Student: The target is a DUF4136 domain-containing protein from a Verrucomicrobiales bacterium: MKTLLCALLLTATLGCQSGSARVEQLFGGPQTMAALRAPDSTLAWRTSAKFAVKEGTETKGKLADYVILNGPVPVKESISTAIAGLLKKDIYEWNMAKGCEPIPGVAIEYTKGGDKLLIFFCFECDILLTYLNSKRVGGEDFDRIHRALAIEVKKIFTNDPAIQKL

The starting nanobody, numbered sequentially, is: EVQLVESGGGVVQPGGSLRLSCAASGSTFRSAAMAWYRQAPGKQRELVALINYNGRILSADSVKGRFTISRVNAKDTVYLQMNSLRPEDTALYYCYMFILRGGGFSYYWGQGTLVTVSS

The predicted pose of the binder on its target:
């Protein structure tokens, strides 16, 4: 780190995080990444934002900051692994700002030990929000994996017309 | 730090009109979602209207056809045009900003501007 190249690398890293470090932070840190990589269980819900629920629609309680429309549904290991595989790669546009108030239609919870990594997906805006043990810890776009993620989510909610239209 | 400053509240008769303004400080306005919320005495805060960064709008059913949200990015300002005002529109109206960036998210509230609709 005392060569000109090391000095340039030090200068570059002082203002930026590596892509893998940013992904880790998005999901709440290294311990929470273990829940994504090797969960004990995975559950999914149909959700919405309270302000977007049509008048007269019965909700089934809350999941963190959002309302439950249906679920939970156990997620098969193959589907859970495919989704996690998409999410843990550096597919995010970290420098782009996206101002879209979330109306997440889907939530997926990865559980490992005492930790619950809950991820809300808003396909209208291609944004996700991450919660660790019900506390919001991150959020980013998923534009680059929209189609791949929709394919897997359709396998979870096979009888849901709104999900099947993704 | 982002600051949101509302103006344009006041007292108006039923059937009247008001235009609320919210000036945002900071360079993030163009990329943000902007909204108006309101809170009447004894009630929970509720969304009135929302405009996303791409111009898409969502309005509460109770104000559709009467209230119009708009934004002027060159002025870092969001507006709420309120027409055909009713006594039940009486509330403290709050400006709201939401933005997702850099693996995180931020939301901001203004201090509110009071709208009173009474004869």
């Amino acid at each position: 780190m005392k060569t000109l190249l090391c000095a340039l690398l030090l200068t570059a890293t002082l203002g930026c995080q590596s892509g893998s470090a940013r992904v880790e932070q998005l999901f709440g840190g290294p311990q929470t990444m273990a829940a994504l990589r090797a969960p004990d269980s995975t559950l999914a819900w149909r959700t919405s934002a309270k302000f977007a629920v049509k008048e007269g629609t019965e909700t089934k309680g809350k999941l963190a900051d959002y309302v439950i429309l249906n679920g939970p549904v156990p997620v098969k290991e193959s589907i859970s692994t495919a989704i996690a595989g998409l999410l843990k790669k550096d597919i995010y546009e970290w420098n782009m700002a996206k101002g879209c108030e979330p109306i997440p239609g889907v939530a997926i919870e990865y559980t490992k030990g005492g930790d619950k990594l809950l991820i809300f997906f808003c396909f209208e805006c291609d944004i996700l929000l991450t919660y660790l043990n019900s506390k919001r810890v991150g959020g980013e776009d998923f534009d680059r994996i929209h189609r791949a993620l929709a394919i897997e989510v359709k396998k979870i909610f096979t009888n849901d017309p709104a999900i099947q239209k993704l | 730090e982002v600051q949101l400053v509302e103006s344009g509240g006041g007292v108006v008769q039923p059937g009247g009109s008001l235009r609320l303004s919210c000036a945002a400080s900071g360079s993030t306005f163009r990329s943000a979602a902007m909204a108006w919320y309101r809170q009447a005495p004894g009630k929970q805060r509720e969304l009135v209207a929302l405009i996303n960064y791409n111009g898409r709008i969502l309005s509460a059913d109770s104000v559709k056809g009467r209230f119009t949200i708009s934004r002027v990015n060159a002025k870092d300002t969001v507006y709420l045009q309120m027409n055909s005002l009713r006594p039940e529109d009486t509330a403290l109206y709050y400006c709201y900003m939401f933005i997702l960036r850099g693996g995180g998210f931020s939301y901001y509230w203004g201090q509110g501007t009071l709208v009173t609709v009474s004869s």

Tutor: Every structure and outcome here is a computed prediction, with no binding measurements behind it.

Student: What does Y53R/I99W do?

Tutor: It underperforms the starting design in silico. In CDR2, arginine gains a hydrogen bond to the backbone of target A97 but gives up tyrosine's packing against target K98. In CDR3, tryptophan rests on target A97 as isoleucine does, while binder G104 loses its backbone bond to target G139. Either mutation could be responsible.

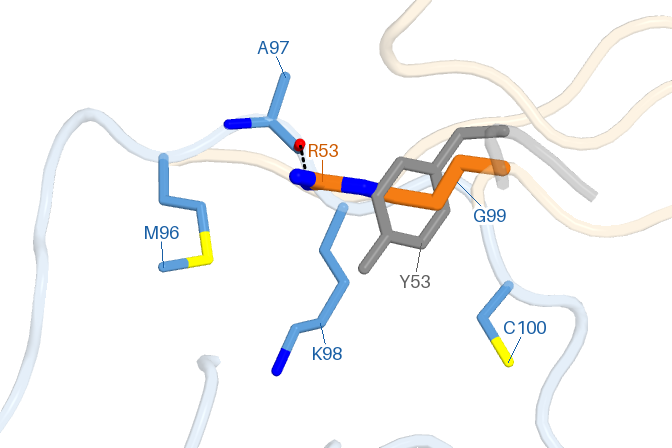
Y53R beside target A97, K98 and G99, with the old side chain gray, the new one orange and target residues blue. In every panel, a dashed line is a polar contact in that particular model; the discussion ignores those that don't recur across predictions.

Student: And L100W in CDR3?

Tutor: It scores below the start. The larger ring reaches target K98 and L129 but leaves E140, and binder A33, L50 and N52 lose contacts with target C100 and E101. The extra bulk may unsettle the neighboring loops.

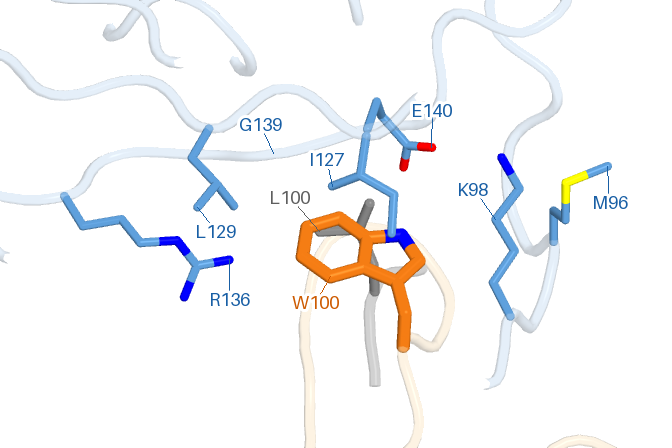
L100W near target K98, I127 and L129.

Student: What about N52Y/L100D?

Tutor: This variant is far inferior by the score. The model cannot place it reliably, so there are no new contacts to read. Putting a charge where leucine meets the hydrophobic target I127 is plausibly costly, but N52Y may contribute too.

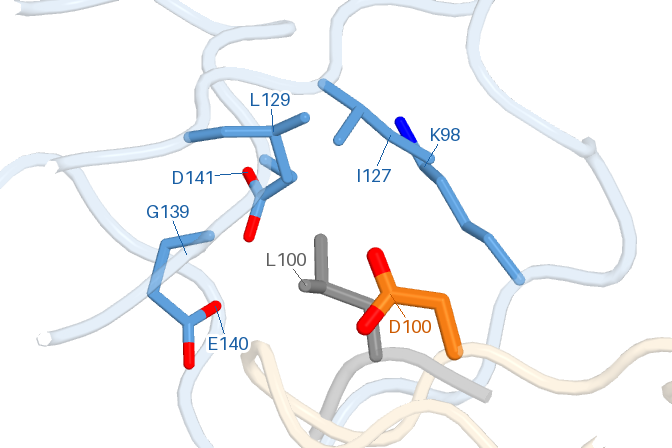
L100D near target I127, G139 and E140.

Student: How does R56K/R101Q fare?

Tutor: It outperforms the start in silico and becomes the incumbent, the design that further mutations build on. In CDR2, lysine forms a salt bridge with target E124, which arginine only grazes. In CDR3, glutamine keeps the packing on target A97 and adds a hydrogen bond to the backbone of target N95. Either gain could matter.

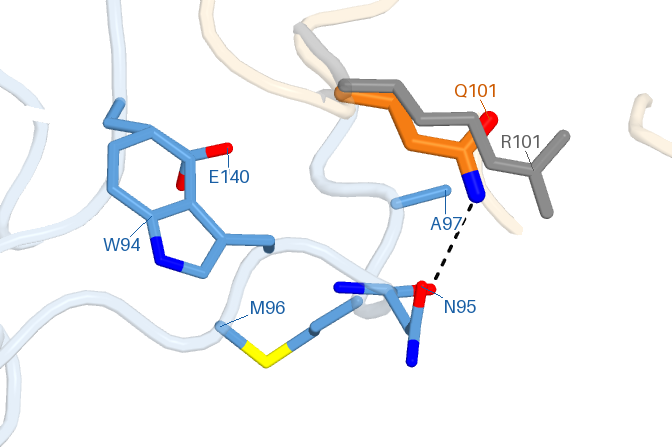
R101Q beside target N95 and A97.

Student: What happens with A32S/G103Y?

Tutor: The pair is predicted to be harmful. Position 32 in CDR1 only brushes target G99 either way. Tyrosine in CDR3 reaches target Q17, R22, Q25 and W94, but binder residues 101 to 103 lose hydrogen bonds to target W94, N95 and E140. New side-chain contacts apparently don't repay a disturbed loop.

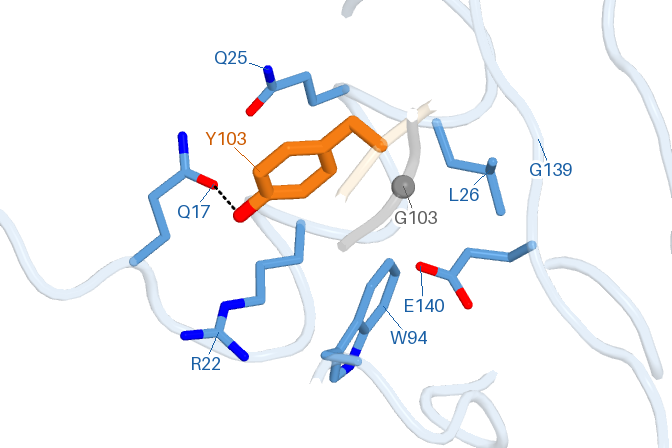
G103Y among target Q17, R22, Q25 and W94.

Student: And S31D/G103D?

Tutor: It scores below the incumbent. In CDR1, aspartate keeps serine's contacts with target A97 and G99. At 103, glycine's backbone bonds to target G139 and E140 vanish, with nothing stable replacing them, which makes G103D the likelier cause.

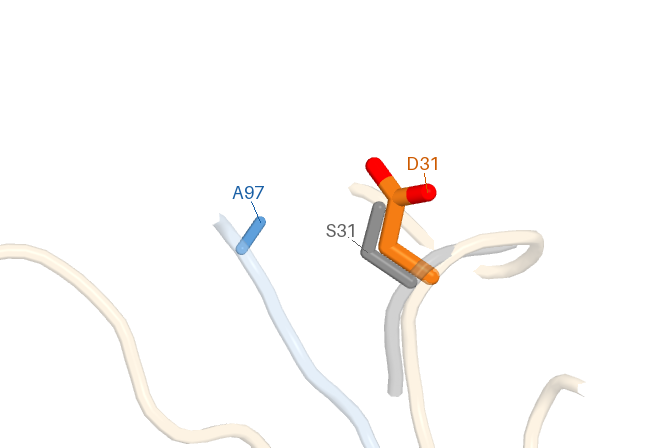
S31D beside target A97.

Student: What comes of A33Y/F98K?

Tutor: It underperforms badly in silico, and no dependable complex emerges. In the incumbent, A33 in CDR1 lies against target G99 and C100, while F98 in CDR3 covers target C100 through P102. Crowding the first site or burying a charge at the second could spoil that fit.

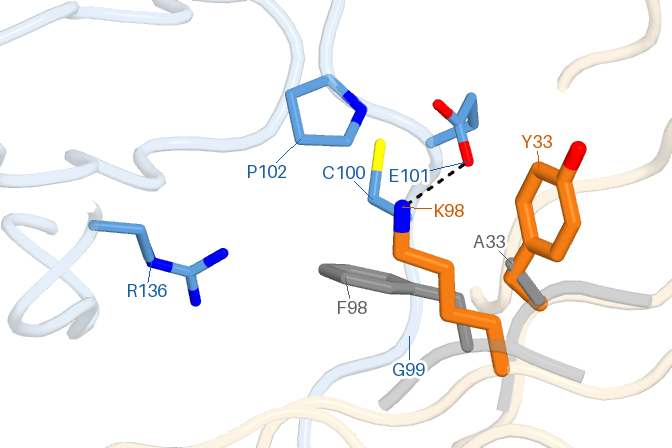
A33Y/F98K near target G99, C100, E101 and P102.

Student: How about I99A/G103R?

Tutor: It scores far below the incumbent. Alanine gives up the packing on target A97, and arginine makes only glancing contacts in place of glycine's backbone bonds. Binder G102 also loses its bonds to target W94 and E140, suggesting that the CDR3 tip no longer sits properly.

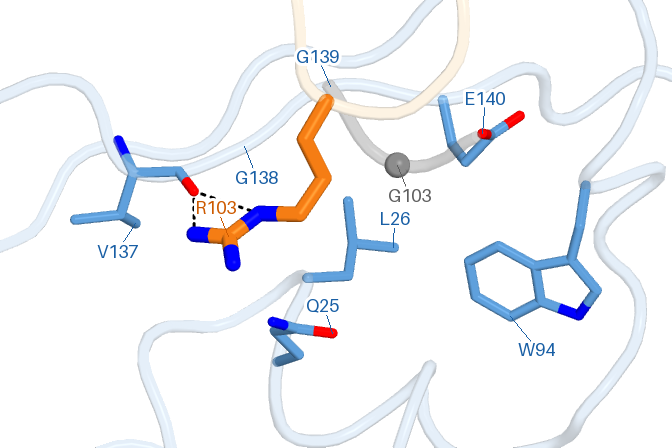
G103R near target Q25, V137, G138 and G139.

Student: And Y53E/F98R?

Tutor: This is predicted to be very harmful, and its binding geometry is uncertain. Both aromatic rings lying along target residues 98 to 102 give way to charged groups. Together with the F98K variant, it hints that binder position 98 dislikes positive charge, though neither mutation appears alone.

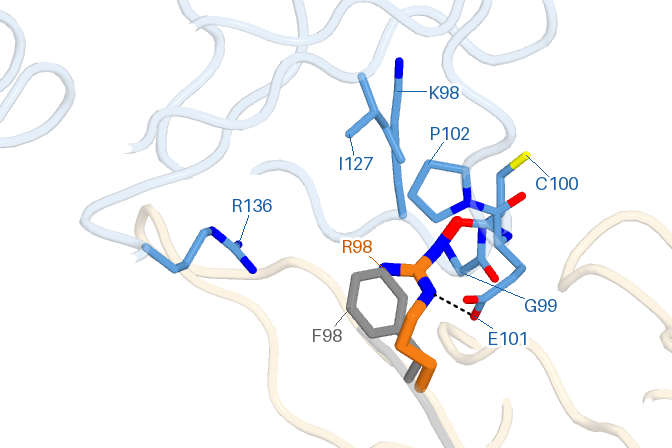
F98R near target C100, E101 and P102.

Student: What does L50I/N52G do in CDR2?

Tutor: By the score, it is inferior. Isoleucine keeps the contact with target E101 and adds target F51. Glycine, however, loses asparagine's packing on target C100 and its hydrogen bond to the target E101 backbone, and binder A33 loses its bond to target G99. Those losses may outweigh the added packing.

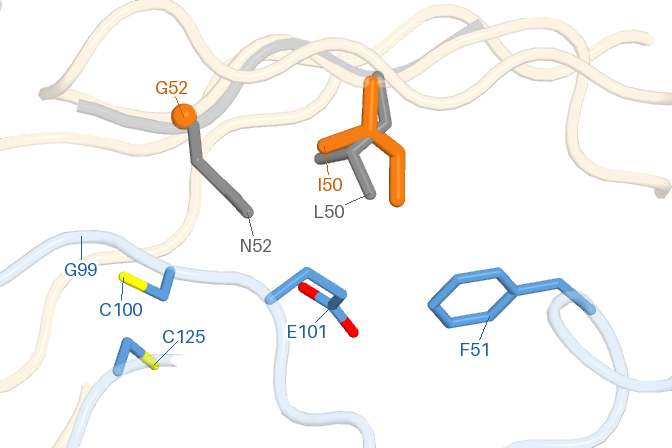
L50I/N52G near target F51, C100 and E101.

Student: And N52H alone?

Tutor: It underperforms in silico. Histidine still touches target C100, but the same bonds to target E101 and G99 disappear. Its ring probably fits this stretch of backbone less well than asparagine's compact amide.

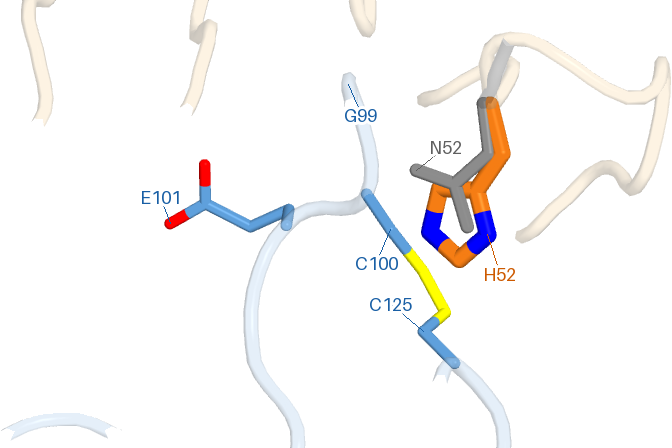
N52H beside target G99, C100 and E101.

Student: What about G103V?

Tutor: The mutation is predicted to be harmful. Valine nestles against target Q25, L26 and W94 but forfeits the backbone bonds to target G139 and E140. This isolates position 103, and suggests that glycine's small size and flexibility let the loop pair with the target strand.

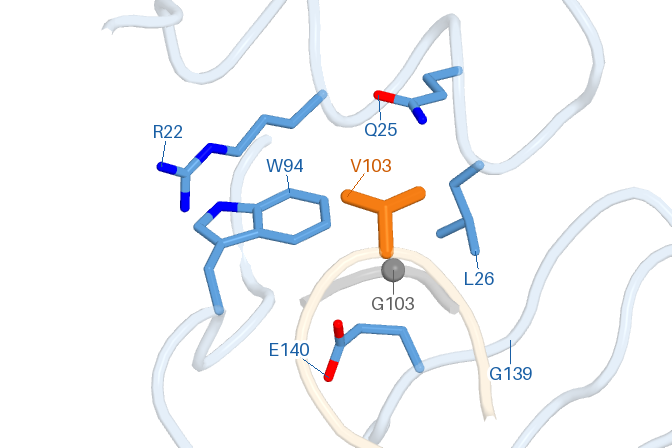
G103V among target Q25, L26 and W94.

Student: How does N52A/Y53Q compare?

Tutor: It scores about level, so the incumbent stays. Alanine loses asparagine's contacts with target C100 and E101, while glutamine trades some of tyrosine's packing for a side-chain hydrogen bond to the target G99 backbone. That may compensate; in any case, binder N52 is not indispensable.

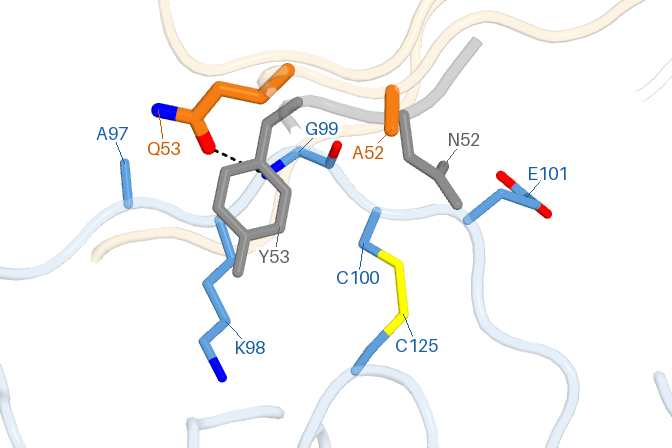
N52A/Y53Q beside target G99, C100 and E101.

Student: And Y53D?

Tutor: It is superior by the score and joins R56K/R101Q in the incumbent. Aspartate gives up packing on target K98 and C100 but hydrogen-bonds to the target G99 backbone. Binder L100 and F105 gain contacts, while A33, Q101 and G102 lose hydrogen bonds. With such mixed changes the cause is uncertain, but a short acceptor seems to suit this spot.

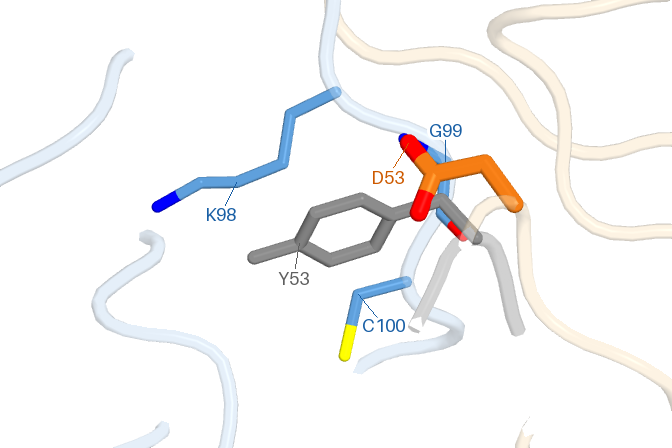
Y53D beside target K98, G99 and C100.

Student: What does L58Y/F98M do?

Tutor: The pair is predicted to be helpful and is carried forward. In CDR2, tyrosine leans on target F51 as leucine does, and binder L50 now joins it. Methionine keeps only target C100 among phenylalanine's partners. Framework D61 gains a hydrogen bond to the target E55 backbone, though that brings like charges close. These contacts don't clearly explain the gain or credit either mutation.

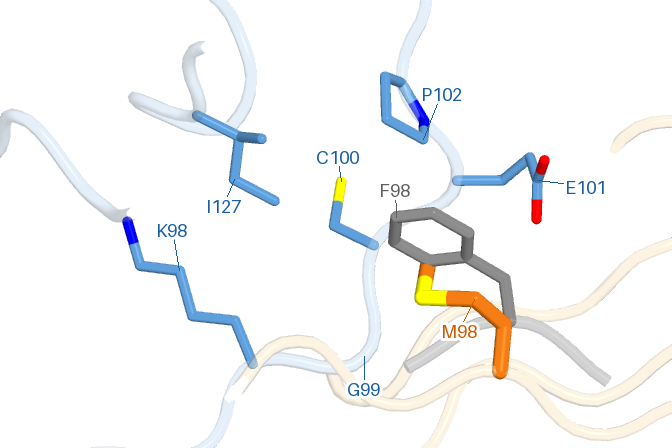
F98M near target C100, E101 and P102.

Student: And F105Y in CDR3?

Tutor: It scores below the incumbent. Tyrosine stays against target L129 and R136 but loses P102, I127 and G139. The added hydroxyl may be unwelcome in this largely nonpolar patch.

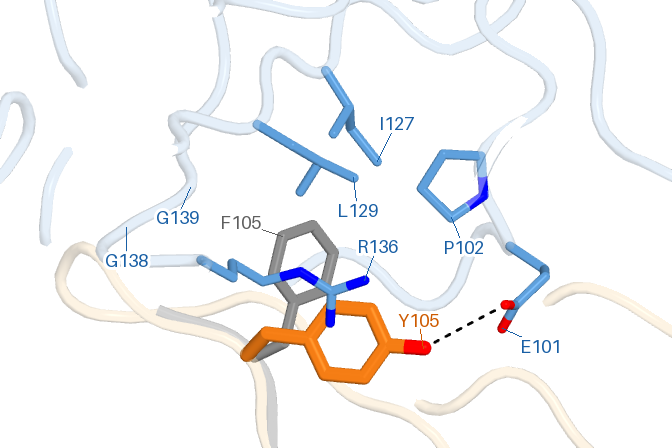
F105Y near target P102, I127, L129 and R136.

Student: Which design is best overall?

Tutor: The one carrying Y53D/R56K/L58Y/F98M/R101Q, which scores far above the start and has a confidently predicted interface: EVQLVESGGGVVQPGGSLRLSCAASGSTFRSAAMAWYRQAPGKQRELVALINDNGKIYSADSVKGRFTISRVNAKDTVYLQMNSLRPEDTALYYCYMMILQGGGFSYYWGQGTLVTVSS

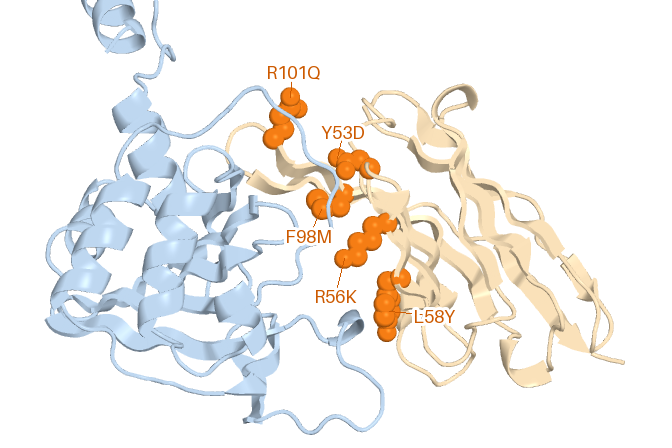
The final complex, with the target pale blue, the binder pale orange and side chains that differ from the start as orange spheres.

Student: So what does this target want from a binder?

Tutor: The predictions favor hydrogen bonding to its backbone, along the loop from W94 to E101 and the strand at G139. On the binder, that means keeping glycines at 102 to 104 and compact residues such as S31, A33, N52 and D53 along the target loop. They also favor nonpolar side chains at binder 98, 100 and 105, with methionine against target C100, and leucine and phenylalanine against target I127.

Around that core, the favored design sets lysine at 56 near target E124, tyrosine at 58 on target F51 and glutamine at 101 by target N95. Like M98, each has support only as part of a pair. The changes to avoid are a side chain at binder 103, histidine at 52, tryptophan at 100, tyrosine at 105 and, less certainly, positive charge at 98 or negative charge at 100.